Scientist: The starting design is a 91-residue minibinder against a DinB-like domain-containing protein.

The target sequence is MNTLQSIKQFEPLKEQYERELELFTLEQLQQKPTEQEWSIGQVYVHLINSALYMQLSSAEQCLSGESSASGSPSDSTSEMKEMKERKNAIYAEGSLPPIRVHVDPFPGYTPIQPGSKEELIQGMAEVLRRLKELEPAVAQAPEHRTVPHPGFGEMNAKEWFLLVEMHFRHHLRQLERLKPFVASI

The binder starts as GYSVRAFKRFLKTQLDRFGKKNEEYAELFELAETAETEEEEEEFEELAEEVRENARRRRKPFFVAFLAYMLLYLRRNPDDDTAEKLFLRFL

Co-folded model of the target and the binder:
Amino acid sequence: MNTLQSIKQFEPLKEQYERELELFTLEQLQQKPTEQEWSIGQVYVHLINSALYMQLSSAEQCLSGESSASGSPSDSTSEMKEMKERKNAIYAEGSLPPIRVHVDPFPGYTPIQPGSKEELIQGMAEVLRRLKELEPAVAQAPEHRTVPHPGFGEMNAKEWFLLVEMHFRHHLRQLERLKPFVASI
Amino acid sequence: GYSVRAFKRFLKTQLDRFGKKNEEYAELFELAETAETEEEEEEFEELAEEVRENARRRRKPFFVAFLAYMLLYLRRNPDDDTAEKLFLRFL
Repeated sequence: MNTLQSIKQFEPLKEQYERELELFTLEQLQQKPTEQEWSIGQVYVHLINSALYMQLSSAEQCLSGESSASGSPSDSTSEMKEMKERKNAIYAEGSLPPIRVHVDPFPGYTPIQPGSKEELIQGMAEVLRRLKELEPAVAQAPEHRTVPHPGFGEMNAKEWFLLVEMHFRHHLRQLERLKPFVASI
Repeated sequence: GYSVRAFKRFLKTQLDRFGKKNEEYAELFELAETAETEEEEEEFEELAEEVRENARRRRKPFFVAFLAYMLLYLRRNPDDDTAEKLFLRFL
């Protein structure tokens, strides 16, 4: 997968998320099935904020030379080797693993509820705009400049960039599970 | 599973980077690393909520508080299964 192909795949995925958004009222989008699960609206907020403020921000860090404040290649432990192998497998597949985990939210983290549907539409439009804006530089970025990901270890600009589409696609399963709940209330 | 040590290293790296640019984030990072008593954890909670509220009002990244919560939680629960579950949630 290259950066242009990732944008090409993201466009119809964004349209799908937009269509799904129109199925429900704002109030329905804010309903949580349990205290341990996010509402549909919170899934959208999570995707948008992860893309803008983690994934594309980390890609920019790779481009600007702020990369690898702690990402020394000489920190080669069995743990780092395992993370790198996991990353390589996921990027070779081009998909995040379809794992669903029920975990009590640790105290203090929950995505904010959206204030409006328009906010979500604008957020997704901004993700696409930022992808298109960054693509030329990311396509030319050195592979050795990295920022660490909590589950994958060191990732370069292209890897961070490609994660945006994979992340949106990954959460479609969660969206499909939440829709019957929302429809039943 | 994911390594708790590697995940903590990632969290500390990101929090240190944010703390160099913002003193409030540096204070939050310090509390996440050192809080042990219920009183200290309460102080952390108050600051984290303030950081989250400020980010919301200013339309800025709010995930610094999230990273700090993850660090504190992992310190209190150093379980590899916990790290994997937090990573999957973070995704």

How does it sit?

Colleague: Every structure and binding change here is computed, and none is measured. In the binder's first helix, F7 and F10 lie against target P150. In its fourth, F63 meets target Y53 and M54, while F66, Y69, M70 and Y73 gather around target F106. The fifth helix sets F87 against the target's H149 to F152 loop, and the backbone of the terminal L91 hydrogen-bonds to target histidines.

Scientist: Binder R17, in the first helix, touches and hydrogen-bonds to target Q61. Tighter or looser binding after R17H?

Colleague: Tighter, by prediction. The histidine stays against Q61 and hydrogen-bonds to target S57 and E66. A compact ring that can donate and accept hydrogen bonds may suit this polar patch, though contacts also shift at the binder's C-terminus. R17H joins the parent sequence, the best design so far, on which each new candidate is built.

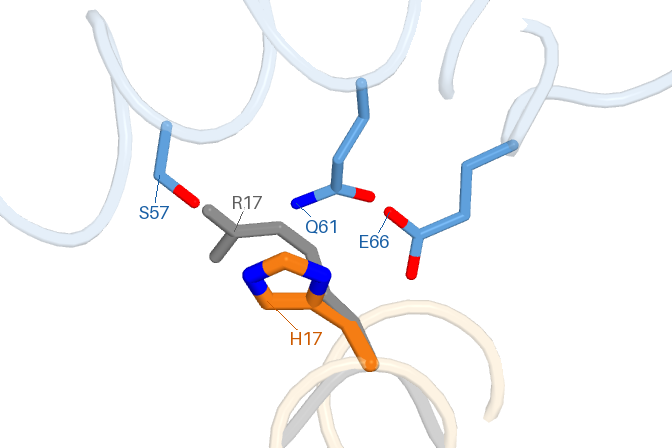
R17H beside target S57, Q61 and E66, with the old side chain gray, the new one orange and target residues blue. Each close-up shows one of several predicted models, with close polar atoms joined by dashes; a bond that most other predictions lack is treated as absent in the text.

Scientist: Binder M70 rests on target F106. Is M70K beneficial, detrimental or neutral?

Colleague: Detrimental in the model, so M70 stays. The lysine still touches F106 and forms a salt bridge with target D104, but the binder's tail loses backbone hydrogen bonds to target H167 and H170. Those losses, or the cost of partly burying a charge, may outweigh the bridge.

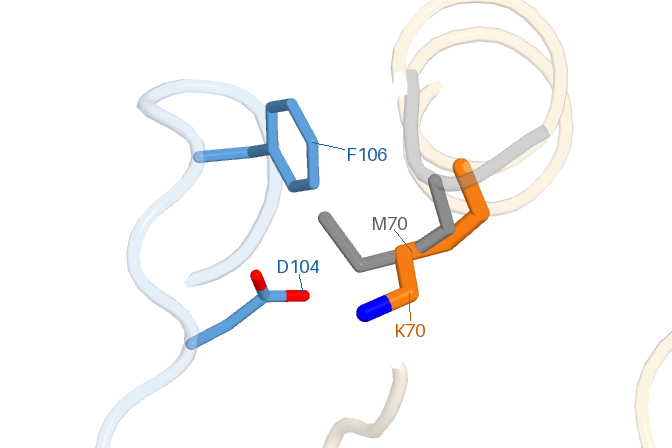
M70K with target D104 and F106.

Scientist: In the fifth helix, binder R89 lies against target W38. Gain, loss or no change from R89Q?

Colleague: A predicted gain, and it carries forward. The glutamine meets target V103 instead. Elsewhere, binder R5 pairs with target E79, and the L91 backbone bonds to target H167. A shorter, uncharged side chain may settle more easily beside the V103 loop.

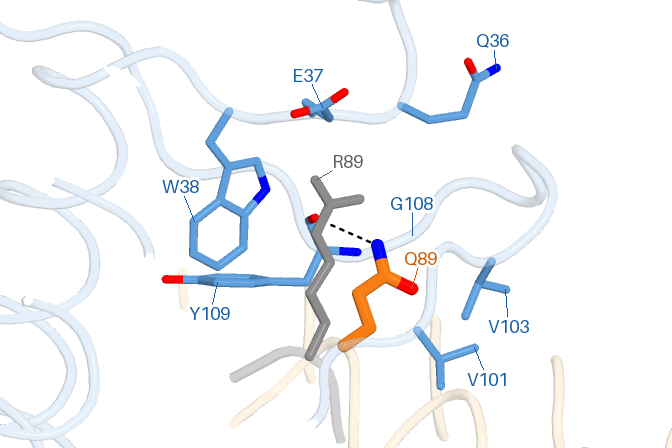
R89Q among target residues including W38, V101 and V103.

Scientist: Binder R57 sits in a loop, with no lasting hold on the target. Is binding tighter or looser after R57N?

Colleague: It is computed to be tighter, and the parent sequence takes the mutation. The asparagine has no stable partner either, but its neighbour R58 now touches target I112, hydrogen-bonds to the Q113 backbone and forms a salt bridge with E119. The benefit is probably indirect, through the way the loop presents R58.

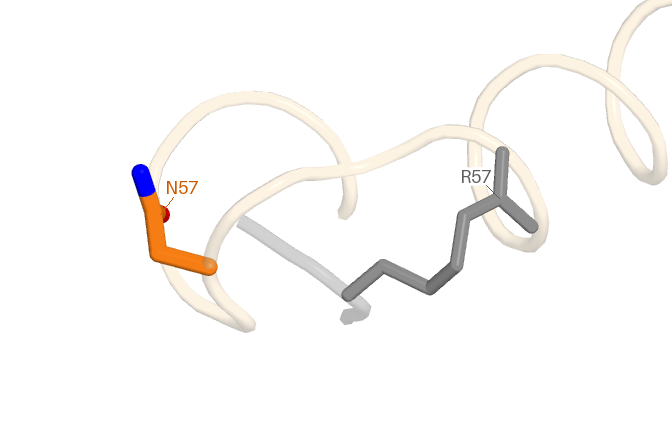
R57N, with no target residue near enough to be drawn.

Scientist: Binder T13, in the first helix, touches target P148. Would you call T13Q beneficial, detrimental or neutral?

Colleague: Neutral, as modelled, so T13 remains. The glutamine keeps P148 and adds hydrogen bonds to target Q61 and the E66 backbone. These may only repay the bonds to water that the polar groups give up.

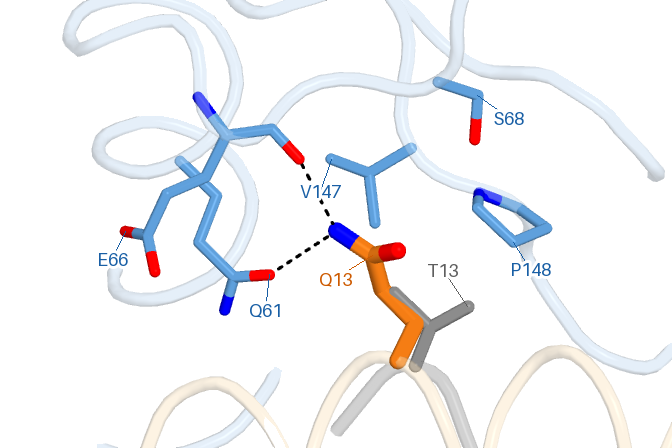
T13Q near target Q61, E66 and P148.

Scientist: Binder K60, in the fourth helix, leans on target Y53. Does K60E bring a gain, a loss or no change?

Colleague: No real change is predicted, and this candidate is set aside. Glutamate leans on Y53 too, suggesting that the contact depends little on charge. Binder H17 picks up a bond to target S57, and Y69 a contact with target G108, without evident benefit.

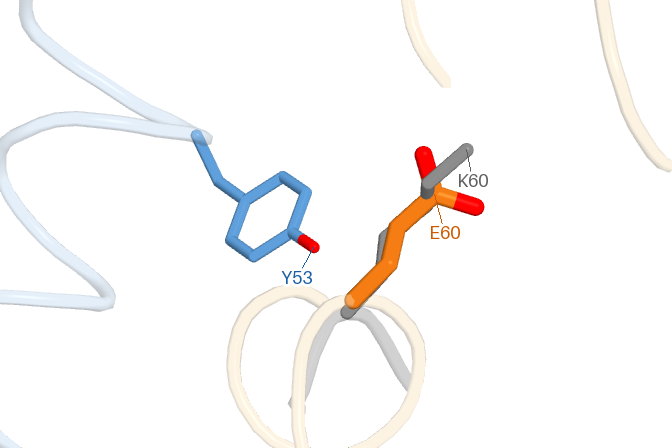
K60E next to target Y53.

Scientist: Binder Q89 touches target V103. Tighter or looser with Q89M?

Colleague: Neither, really, according to the model, so Q89 stays. Methionine lies against target W38 and F106, apparently trading one contact for others of similar worth.

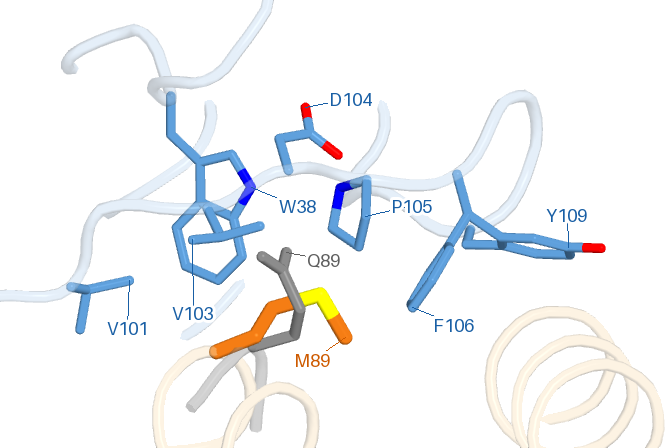
Q89M with target W38, V103 and F106.

Scientist: Binder L91 touches target L96, and its backbone bonds to target H167 and H171. Which label fits L91V: beneficial, detrimental or neutral?

Colleague: The prediction is neutral, and leucine is retained. Valine keeps the H171 bond but loses L96 and H167. That suggests the full reach of leucine is dispensable at this end of the chain.

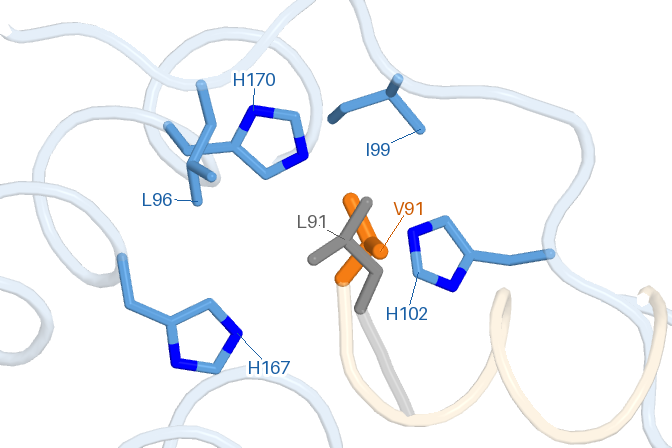
L91V near target L96, I99, H167 and H170.

Scientist: Binder loop residue R59 rests against target Y53. Gain, loss or no change from R59K?

Colleague: A computed loss, so R59 stays. Lysine still meets Y53, but binder R58 loses its hold on target I112, Q113 and E119, despite gains elsewhere such as a bond from Q89 to the target's D104 backbone. Since the charge is unchanged, arginine's shape or hydrogen bonding may be what positions the loop.

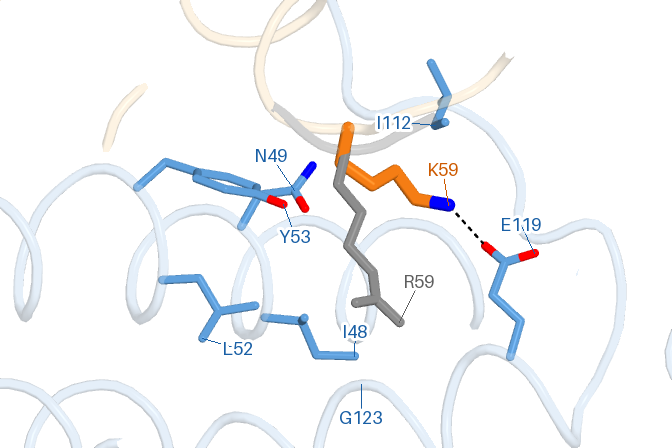
R59K amid target residues including Y53, I112 and E119.

Scientist: In the fourth helix, binder K60 touches target Y53, F66 touches Y109, and M70 touches F106. Tighter or looser after K60E, F66I and M70S together?

Colleague: Tighter in the prediction, and all three enter the parent sequence. E60 and I66 keep their predecessors' partners, while S70 only grazes Y109. Binder K85 gains a salt bridge with target D104 and H17 bonds to target S57, though some contacts go, including R5's bridge to target E79. Smaller side chains may let the target loop settle differently. K60E alone looks neutral, but no single mutation can be given the credit.

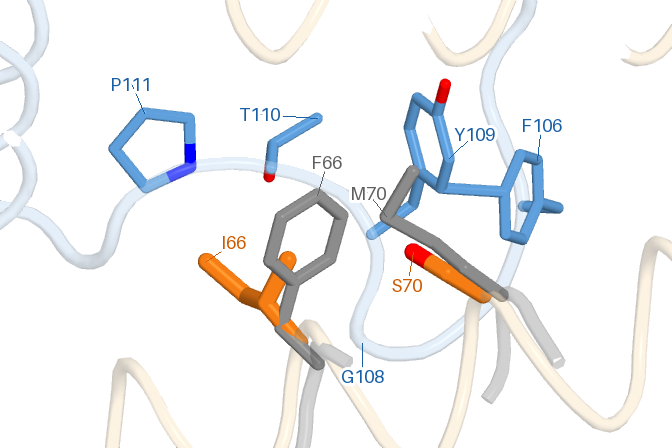
F66I and M70S beside target F106, G108 and Y109.

Scientist: On the same helix, binder Y69 covers target P107 and G108. Is Y69F beneficial, detrimental or neutral?

Colleague: Neutral by computation, so the tyrosine remains. Phenylalanine covers the same residues, which suggests the hydroxyl adds little. The K85 salt bridge and binder F87's contact with target P150 drop out at no clear cost.

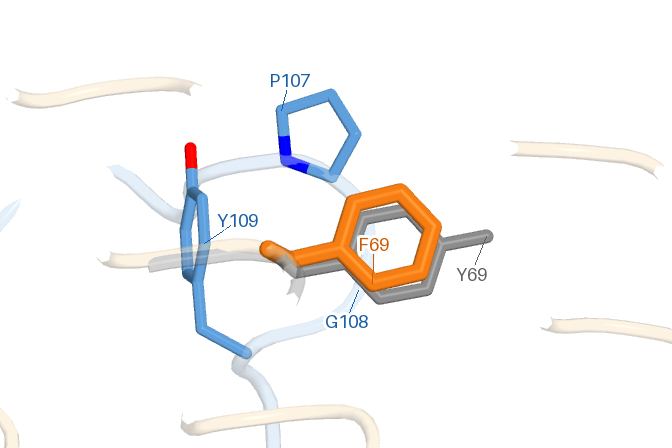
Y69F with target P107, G108 and Y109.

Scientist: Binder T13 touches target P148, T82 has no regular partner, and L86 meets target F106. Gain, loss or no change from T13Q, T82R and L86V combined?

Colleague: A modelled loss, and none is kept. Q13 again bonds to target Q61 and the E66 backbone, now lying against V147. In the fifth helix, R82 just brushes F106, and V86 touches both F106 and Y109. Binder R58 also sits less closely against target E119. Since T13Q is neutral in an earlier background, suspicion falls on the other mutations or the combination, but the contacts don't settle it.

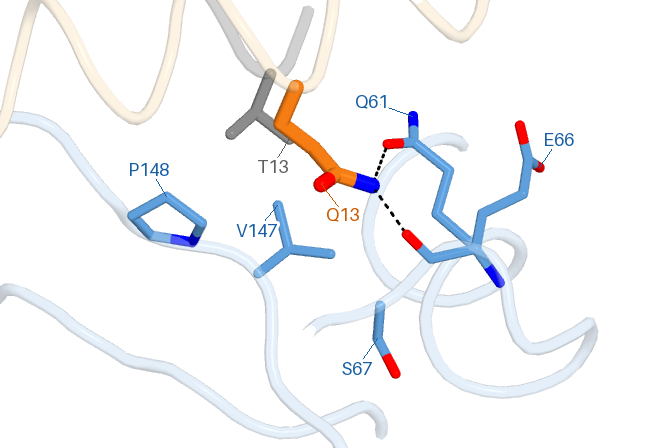
T13Q near target Q61, E66, V147 and P148.

Scientist: Back at binder Y69, over target P107 and G108, is binding tighter or looser after Y69R?

Colleague: Neither, the model says, and the parent sequence stands. Arginine only skims those residues, while binder Y73 reaches P107 and R5 regains target E79. These contacts may make up for the missing ring.

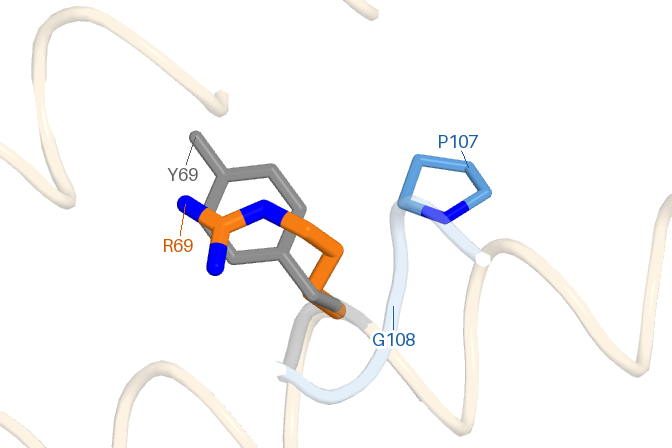
Y69R beside target P107 and G108.

Scientist: Binder F18, in the first helix, lies against target Y53. Beneficial, detrimental or neutral for F18Y?

Colleague: It is expected to be neutral, so F18 stays. The tyrosine hydrogen-bonds to the Y53 backbone in place of the nonpolar contact, probably an even exchange.

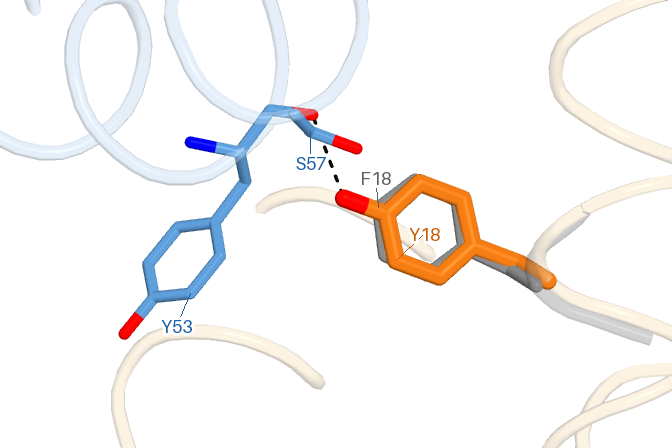
F18Y with target Y53 and S57.

Scientist: Binder R9, also in that helix, touches target P148 and forms a salt bridge with E154. Gain, loss or no change from R9Y?

Colleague: Essentially no change in predicted binding, so R9 is kept. Tyrosine hydrogen-bonds to target S68 and E154 and spreads across S72, P73 and P148, while binder Y2 loses target G151. The broader contact may simply balance the lost salt bridge.

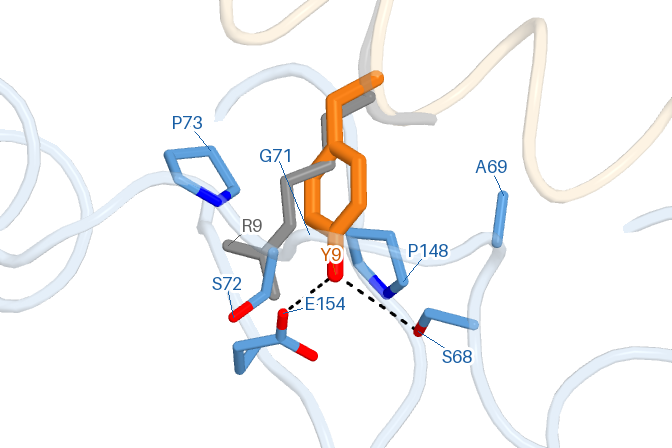
R9Y among target S68, S72, P73, P148 and E154.

Scientist: Which design comes out best overall?

Colleague: The one carrying R17H, R57N, K60E, F66I, M70S and R89Q. It is predicted to bind far better than the start, and its interface is modelled with confidence.

Its sequence is GYSVRAFKRFLKTQLDHFGKKNEEYAELFELAETAETEEEEEEFEELAEEVRENARNRREPFFVAILAYSLLYLRRNPDDDTAEKLFLQFL

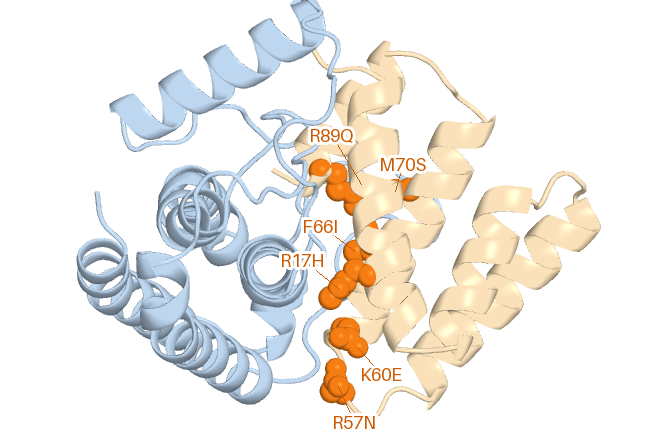
The final complex, with the target pale blue, the binder pale orange and side chains that differ from the start as orange spheres.

Scientist: What does this target want from a binder?

Colleague: The predictions favor a design with nonpolar side chains across several patches. Binder F7, F10 and F87 surround target P150, F18 and F63 meet target Y53, and Y73 and L86 meet target F106, though most of these are never varied. Polar contacts add to them: a histidine at binder 17 for target S57 and E66, an arginine at 58 for target Q113 and E119, and a terminal backbone near target H167 and H171.

They also favor asparagine at binder 57 and arginine at 59, apparently to support R58, and uncharged glutamine or methionine at 89. The smaller I66 and S70 are favored as a set with E60. Binder positions 9, 13, 18, 60, 69 and 91 tolerate the single mutations tried without improving.

The changes to avoid are lysine at 59 or 70 and the combination of T13Q, T82R and L86V. An added hydrogen bond or salt bridge often brings no predicted gain here, so judge each mutation by what happens across the whole interface.